Interviewer: The target is a four helix bundle protein from the Bacteroidota/Chlorobiota group, possibly one domain of it: MKKDLAIRLFDFAVSAINLIRKFPKSPEYQVISYQLCKSATSSGANYEEAQAGSSKQDFIYKTEISLREMKESNYWLRIIREIKEESLQERERLNELIGESEELSKILAAIIVRSKENVEASR

The starting nanobody, numbered sequentially along its chain, is: DVQLVESGGGLVQAGGSLRLSCAASGFTFSYYTMYWGRQAPGKGREWVSGISLGGGRTAYASSVKGRFTISRDNAKNTLYLQMNNLKPEDTALYYCVKGTYEASGGTDEVEEYDYWGQGTQVTVSS

Predicted starting complex, target first:
Amino acid sequence: MKKDLAIRLFDFAVSAINLIRKFPKSPEYQVISYQLCKSATSSGANYEEAQAGSSKQDFIYKTEISLREMKESNYWLRIIREIKEESLQERERLNELIGESEELSKILAAIIVRSKENVEASR
Amino acid sequence: DVQLVESGGGLVQAGGSLRLSCAASGFTFSYYTMYWGRQAPGKGREWVSGISLGGGRTAYASSVKGRFTISRDNAKNTLYLQMNNLKPEDTALYYCVKGTYEASGGTDEVEEYDYWGQGTQVTVSS
């Protein structure tokens, strides 16, 4: 049985926010904190909206937004990994979230591909 | 070392209730999605329920929706499953499951990478 993707996306956003709360308050971290918070929460929100949509095309469109936002989240997390010194526990958590963003990106991409194939087959 | 210790199983008559508990240690409990799984005699493992980090979002298998309630207490590092209106079909070994973030190669089948406890037996008699 598959895990609920909506829970994974929700928990990724919450995890990103909890990580952001530990960031320094310097200007570069304030920019990254804003961008990461925005992209991580938007990824989950767009997938939530995709499931409520009434058409396959709307589902694909919103899921594509979710994927782009997850890739953006991955980018910001990788920047943080390059510039932040943290404890072993905090570094392990950062690596876990980077890994999760990569897995969620793969899952979202696979869903989009399958959904596009189904639309073409029905034509 | 990750440890998941389930308790609260037992023998109950159909229509009855049980509350399962899972004591977690060896990891930061509030960092992980938690699940209940089960394995009925002669069958494979099946997902029963899942709960988000803070407990605000839950999901259930269709066979238990409306009868089972998952919850967590992050202050006590404990996961719960309230099982009501039990049926003989619910007879199974019930497992506490910790989600992981290990790579799965882009598949949404991640159960093989999760940590599973030893289980607590639930037996529902007719």
């Amino acid at each position: 049985m598959k895990k609920d993707l909506a829970i994974r996306l929700f928990d990724f956003a919450v995890s990103a926010i909890n990580l952001i709360r530990k960031f320094p308050k310097s200007p570069e971290y304030q920019v990254i904190s804003y961008q990461l918070c925005k992209s991580a929460t938007s990824s989950g929100a767009n997938y939530e909206e995709a499931q409520a949509g009434s058409s396959k095309q709307d589902f694909i469109y919103k899921t594509e937004i979710s994927l782009r936002e997850m890739k953006e989240s991955n980018y910001w997390l990788r920047i943080i990994r390059e510039i932040k010194e943290e404890s072993l526990q905090e570094r392990e958590r950062l690596n876990e979230l980077i890994g999760e963003s990569e897995e969620l990106s793969k899952i979202l991409a696979a869903i989009i591909v399958r959904s596009k194939e189904n639309v073409e087959a029905s034509r | 070392d990750v440890q998941l210790v389930e308790s609260g199983g037992g023998l109950v008559q159909a229509g009855g209730s049980l509350r399962l508990s899972c004591a977690a240690s060896g990891f930061t409990f509030s960092y992980y999605t938690m699940y209940w799984g089960r394995q009925a005699p002669g069958k494979g493992r099946e997902w029963v329920s899942g709960i988000s980090l803070g407990g605000g979002r839950t999901a259930y298998a269709s066979s238990v929706k409306g009868r089972f309630t998952i919850s967590r207490d992050n202050a006590k590092n404990t996961l719960y499953l309230q099982m009501n209106n039990l049926k003989p079909e619910d007879t199974a070994l019930y497992y506490c499951v910790k989600g992981t973030y290990e790579a799965s190669g882009g598949t949404d089948e991640v159960e093989e990478y999760d940590y599973w406890g030893q289980g607590t037996q639930v037996t529902v008699s007719s």

Designer: All structures and binding effects here are model predictions, and experiments might show something different.

Interviewer: What does R to Y at position 57, in the nanobody's CDR2, do?

Designer: It ranks higher and becomes the reference. Tyrosine keeps arginine's packing against target A6, I7 and F10, and trades the salt bridge to target E48 for a hydrogen bond. A ring probably suits this hydrophobic patch. Binder Y101 also gains contact with target R93.

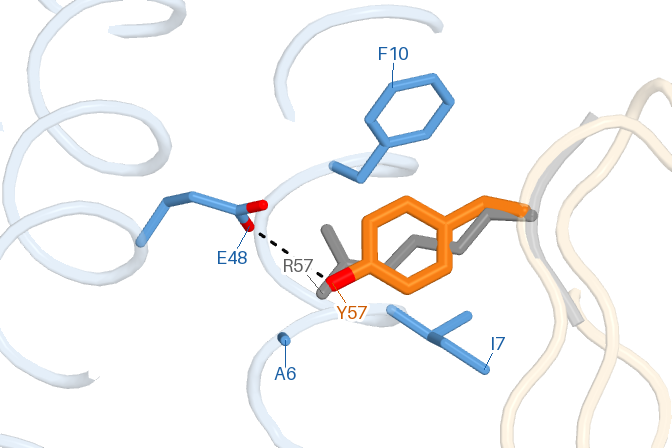
R to Y at position 57 near target A6, I7, F10 and E48, with the old side chain gray, the new orange and the target blue. These views use one predicted model apiece and draw its polar contacts as dashes; the text follows the consensus of the predictions, so the two can differ.

Interviewer: And Y to R at position 101, in CDR3?

Designer: It ranks far lower. The tyrosine rests against target R93, E96 and E100, whereas the arginine variant has no reliable pose. Nearby glutamates apparently do not make positive charge a substitute for the ring.

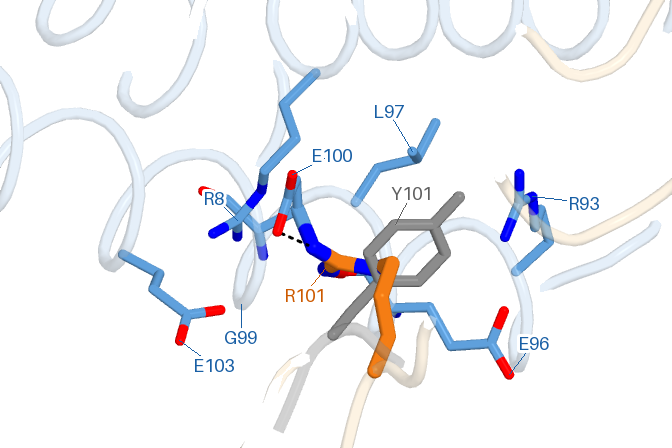
Y to R at position 101, with target residues including R93, E96 and E100.

Interviewer: What about G to K at position 106, also in CDR3?

Designer: That is expected to hurt. Glycine's backbone hydrogen-bonds to target E103, while lysine finds no lasting partner, and binder Y101 loses target R93. The loop may need glycine's flexibility.

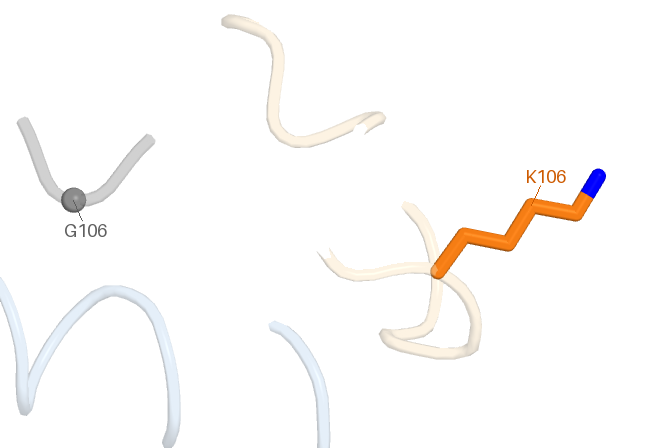
G to K at position 106, with the old binder overlaid on the new pose.

Interviewer: Next come Y to G at position 31, in CDR1, and G to R at position 99, in CDR3.

Designer: Predicted affinity increases, and both carry forward. Position 31 gives up its hydrogen bond to target E90 and its packing, but keeps a backbone bond to target R93. Position 99, which only grazed target K3, now forms a salt bridge with target D4 and lies against target R8 despite their like charges.

The pose shifts: binder Y35 moves from target K3 to D4, binder Y32 replaces Y101 against target R93, and binder D114 loses its salt bridge to K3. Neither mutation can take sole credit.

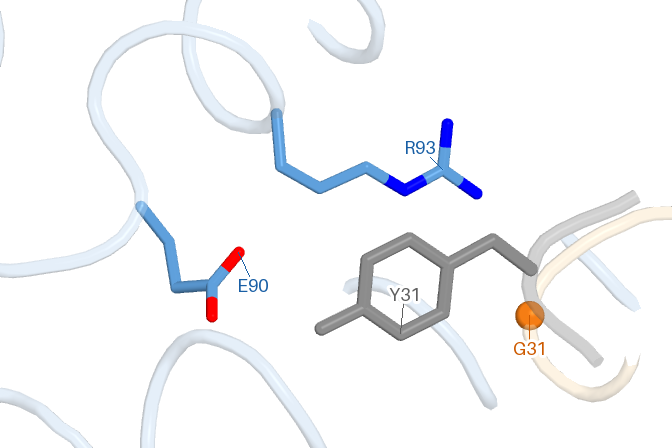
Y to G at position 31, beside target E90 and R93.

Interviewer: How about Y to F at position 57 with Y to I at position 113, in CDR3?

Designer: The pair ranks much lower, with no dependable pose. In this reference, binder Y57 covers target A6, I7 and F10, which phenylalanine could plausibly do too, and binder Y113 has no persistent target contact. The contacts leave this unexplained.

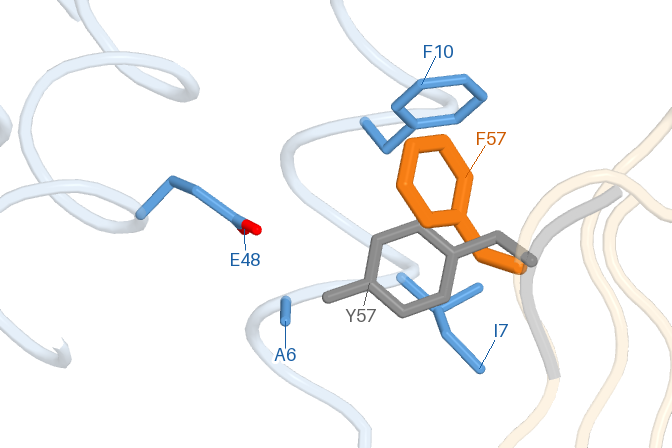
Y to F at position 57, overlaid on the earlier pose, with target A6, I7, F10 and E48.

Interviewer: And Y back to R at position 57, with R to T at position 99?

Designer: Together they are predicted to destabilize the complex greatly, and the pose becomes uncertain. They remove both the ring on the target's hydrophobic patch and the charge paired with target D4, so either could matter.

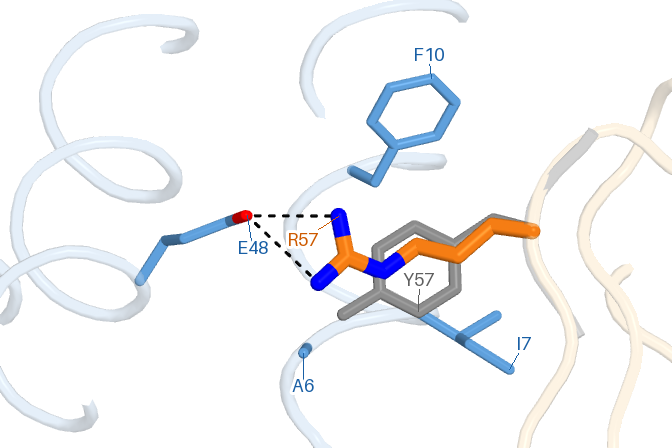
Y to R at position 57, near target A6, I7, F10 and E48.

Interviewer: What happens with T to I at position 33, in CDR1?

Designer: Predicted affinity decreases sharply. Isoleucine touches target I7, R8 and D11 but cannot make threonine's hydrogen bond to D11, probably leaving that carboxylate short of a partner. Binder Y32 also loses target R93, while binder W116 gains target M1.

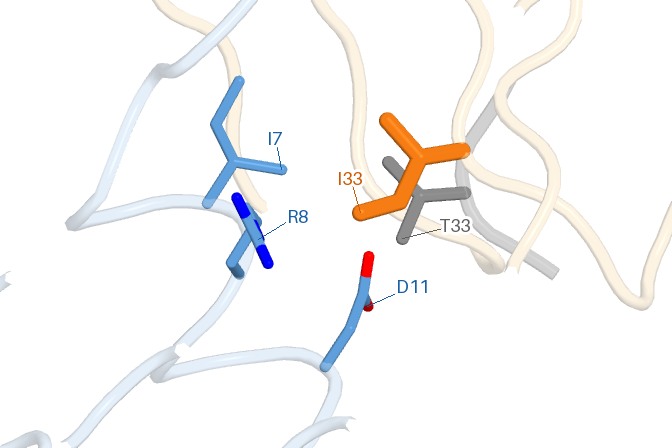
T to I at position 33, with target I7, R8 and D11.

Interviewer: Take G to S at position 31 with S to K at position 104, in CDR3.

Designer: These are expected to help, and both join the reference. Position 31 keeps its backbone bond to target R93, and neither residue at 104 holds a target contact here. The interface offers no clear reason for the gain.

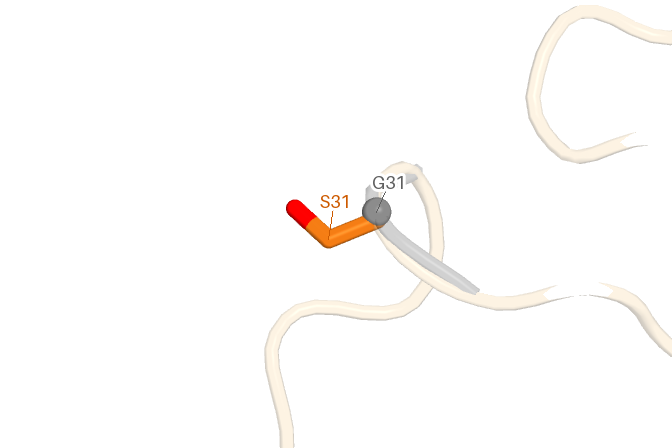
G to S at position 31, with no target residue close enough to be drawn.

Interviewer: Now S to R at position 31 with Y to D at position 32, both in CDR1?

Designer: This round ranks lower. Arginine keeps the backbone bond and adds a salt bridge to target E90, but aspartate loses tyrosine's packing and hydrogen bond with target E96. That loss may outweigh the new bridge, though the mutations are not separated.

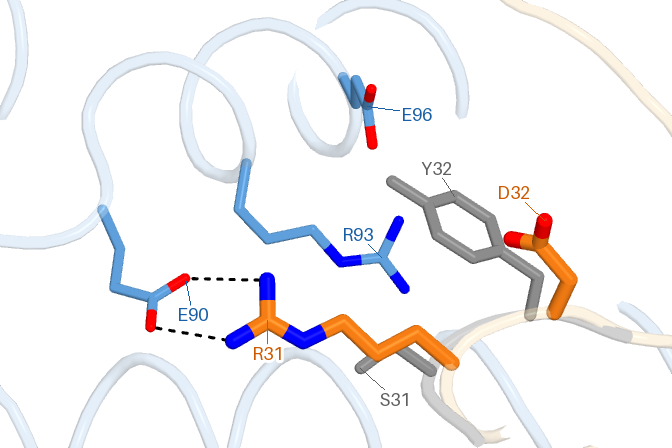
S to R at position 31 and Y to D at position 32, with target E90, R93 and E96.

Interviewer: What of G to D at position 50, in CDR2, with Y to D at position 101?

Designer: They are predicted to impair binding severely, with no convincing pose. Binder G50 just brushes target I7, while binder Y101 lies against target E96 and E100 and hydrogen-bonds to the latter. Aspartate plausibly suits neither a hydrophobic neighbor nor an acidic one.

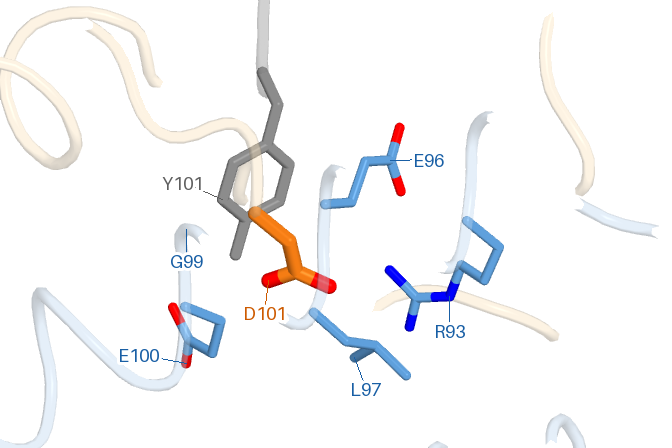
Y to D at position 101, overlaid on the earlier pose, with target residues including E96 and E100.

Interviewer: How does T to I at position 33 fare in the current reference?

Designer: It again ranks far lower. Threonine already touches target I7 here, and isoleucine exchanges the hydrogen bond to target D11 for packing on D11 and R8. The repeat strengthens the case for the hydroxyl.

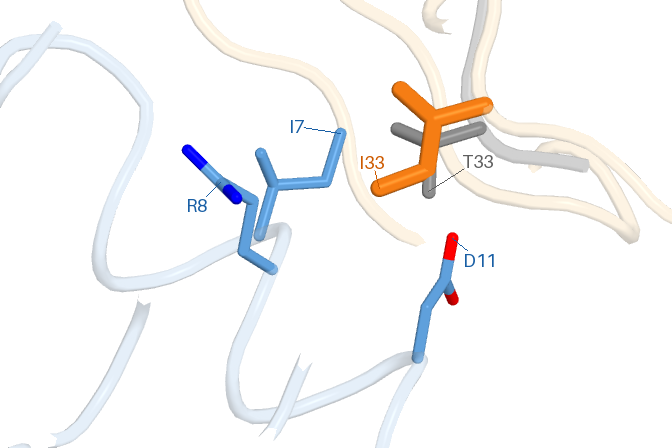
T to I at position 33, beside target I7, R8 and D11.

Interviewer: And G to I at position 50?

Designer: Predicted affinity decreases. Isoleucine fills the space beside target D4 and I7, and binder K65 ends up near the like-charged target K3. There may be too little room for a side chain.

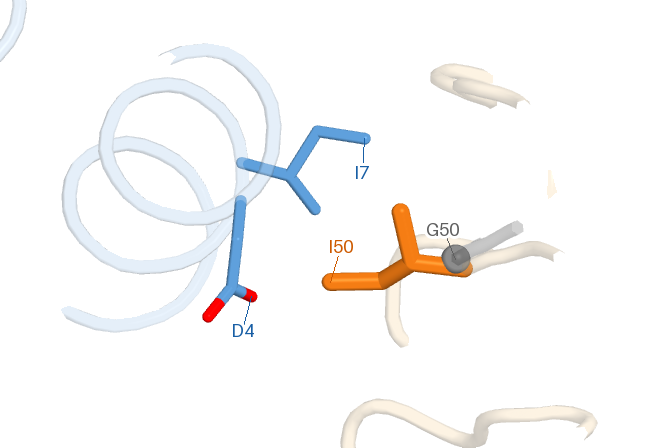
G to I at position 50, with target D4 and I7.

Interviewer: What does R to L at position 99 do?

Designer: It is expected to hurt badly. Leucine touches target K3 and R8 but cannot form the salt bridge to target D4. Binder Y35 also lets go of D4, which binder W47 and A59 now contact, and binder E112 leaves target E103. Arginine seems to anchor the pose.

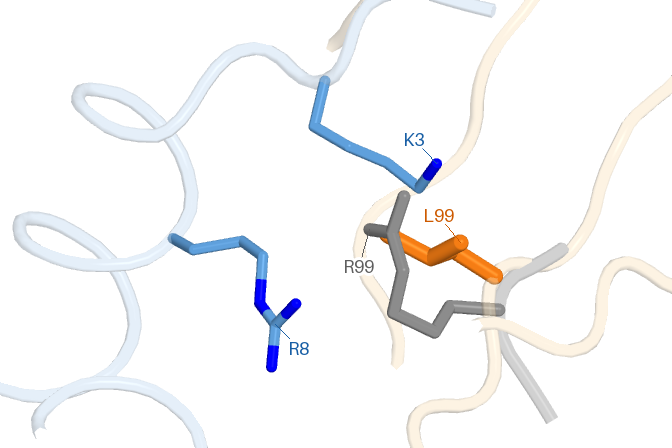
R to L at position 99, with target K3 and R8 and the old binder overlaid on the new pose.

Interviewer: Consider Y to R at position 35, in CDR1, with Y to K at position 101.

Designer: That ranks much lower, despite new salt bridges from binder R35 to target D4 and binder K101 to target E100. The tyrosines' packing on target M1 and E96 disappears, and the lysine approaches positive target R8. Binder R99 loses its own bridge to D4, while binder S31 and Y32 lose their R93 bond and E96 packing. The new charges appear to disrupt existing pairings.

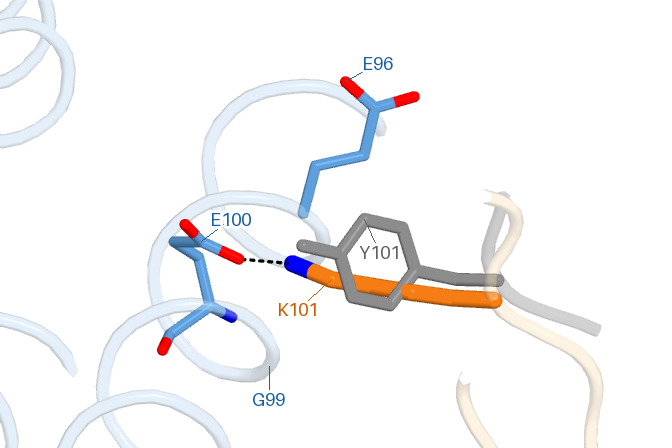
Y to K at position 101, with target E96, G99 and E100 and the old binder overlaid on the new pose.

Interviewer: How about L to K at position 53, in CDR2, with Y to L at position 57?

Designer: The prediction is a strongly destabilized complex. Lysine keeps leucine's contacts with target D11 and V14, adding hydrogen bonds to target S15 and the D11 backbone. Leucine at 57 retains target I7 and F10 but loses A6 and E48, and binder S31 loses its bond to target R93. Either mutation could be responsible.

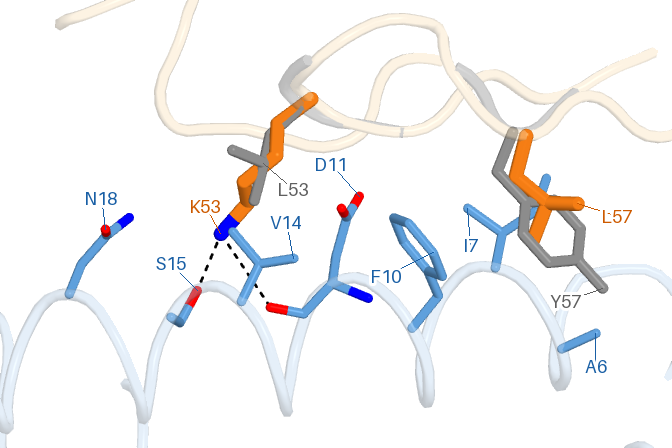
L to K at position 53 and Y to L at position 57, with target residues including I7, F10, D11 and V14.

Interviewer: And L to K at position 53 alone?

Designer: It too ranks far lower, so this mutation suffices for a large loss. Lysine bonds to target D11 and S15, but here loses V14. In both lysine variants binder S31 loses target R93, suggesting that the charged side chain unsettles neighboring CDR1; here binder Y32 also stops packing against target E96.

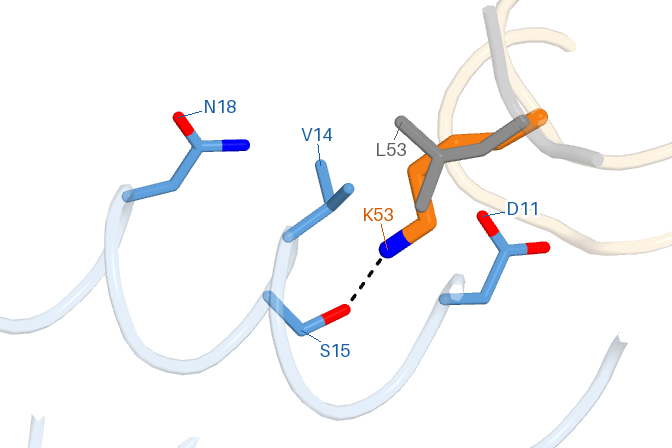
L to K at position 53, with target D11, V14, S15 and N18.

Interviewer: Which design comes out best?

Designer: The reference from round eight, carrying S31, Y57, R99 and K104. It ranks far higher than the start, with moderate confidence in its predicted interface: DVQLVESGGGLVQAGGSLRLSCAASGFTFSSYTMYWGRQAPGKGREWVSGISLGGGYTAYASSVKGRFTISRDNAKNTLYLQMNNLKPEDTALYYCVKRTYEAKGGTDEVEEYDYWGQGTQVTVSS

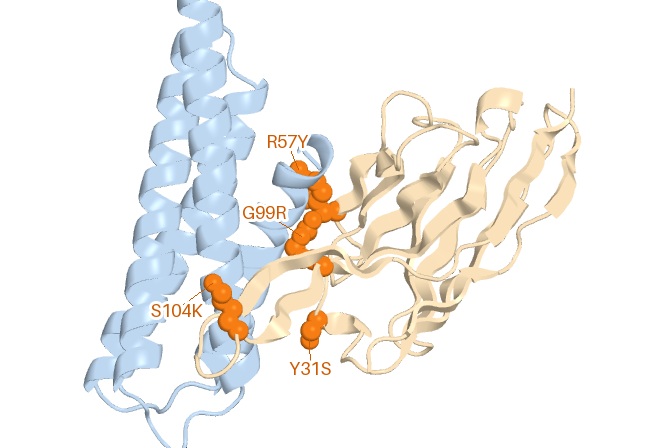
The final complex, with the target pale blue, the binder pale orange and side chains that differ from the start as orange spheres.

Interviewer: What does this target want from a binder?

Designer: Along the target's first helix, the predictions favor tyrosine at binder position 57 over A6, I7 and F10, leucine at 53 against V14, and threonine at 33 bonding to D11. Target D4 is best served by arginine at 99 alongside tyrosine at 35. At target R93, E96 and E100, they favor a backbone bond from position 31 and tyrosines at 32 and 101, though the evidence for 32 and 35 comes from paired mutations.

They favor keeping glycine at 50 and 106, and avoiding charge at 53 or 101 and hydrophobic replacements at 33 or 99. Extra salt bridges or packing bring no predicted benefit when they cost these established contacts.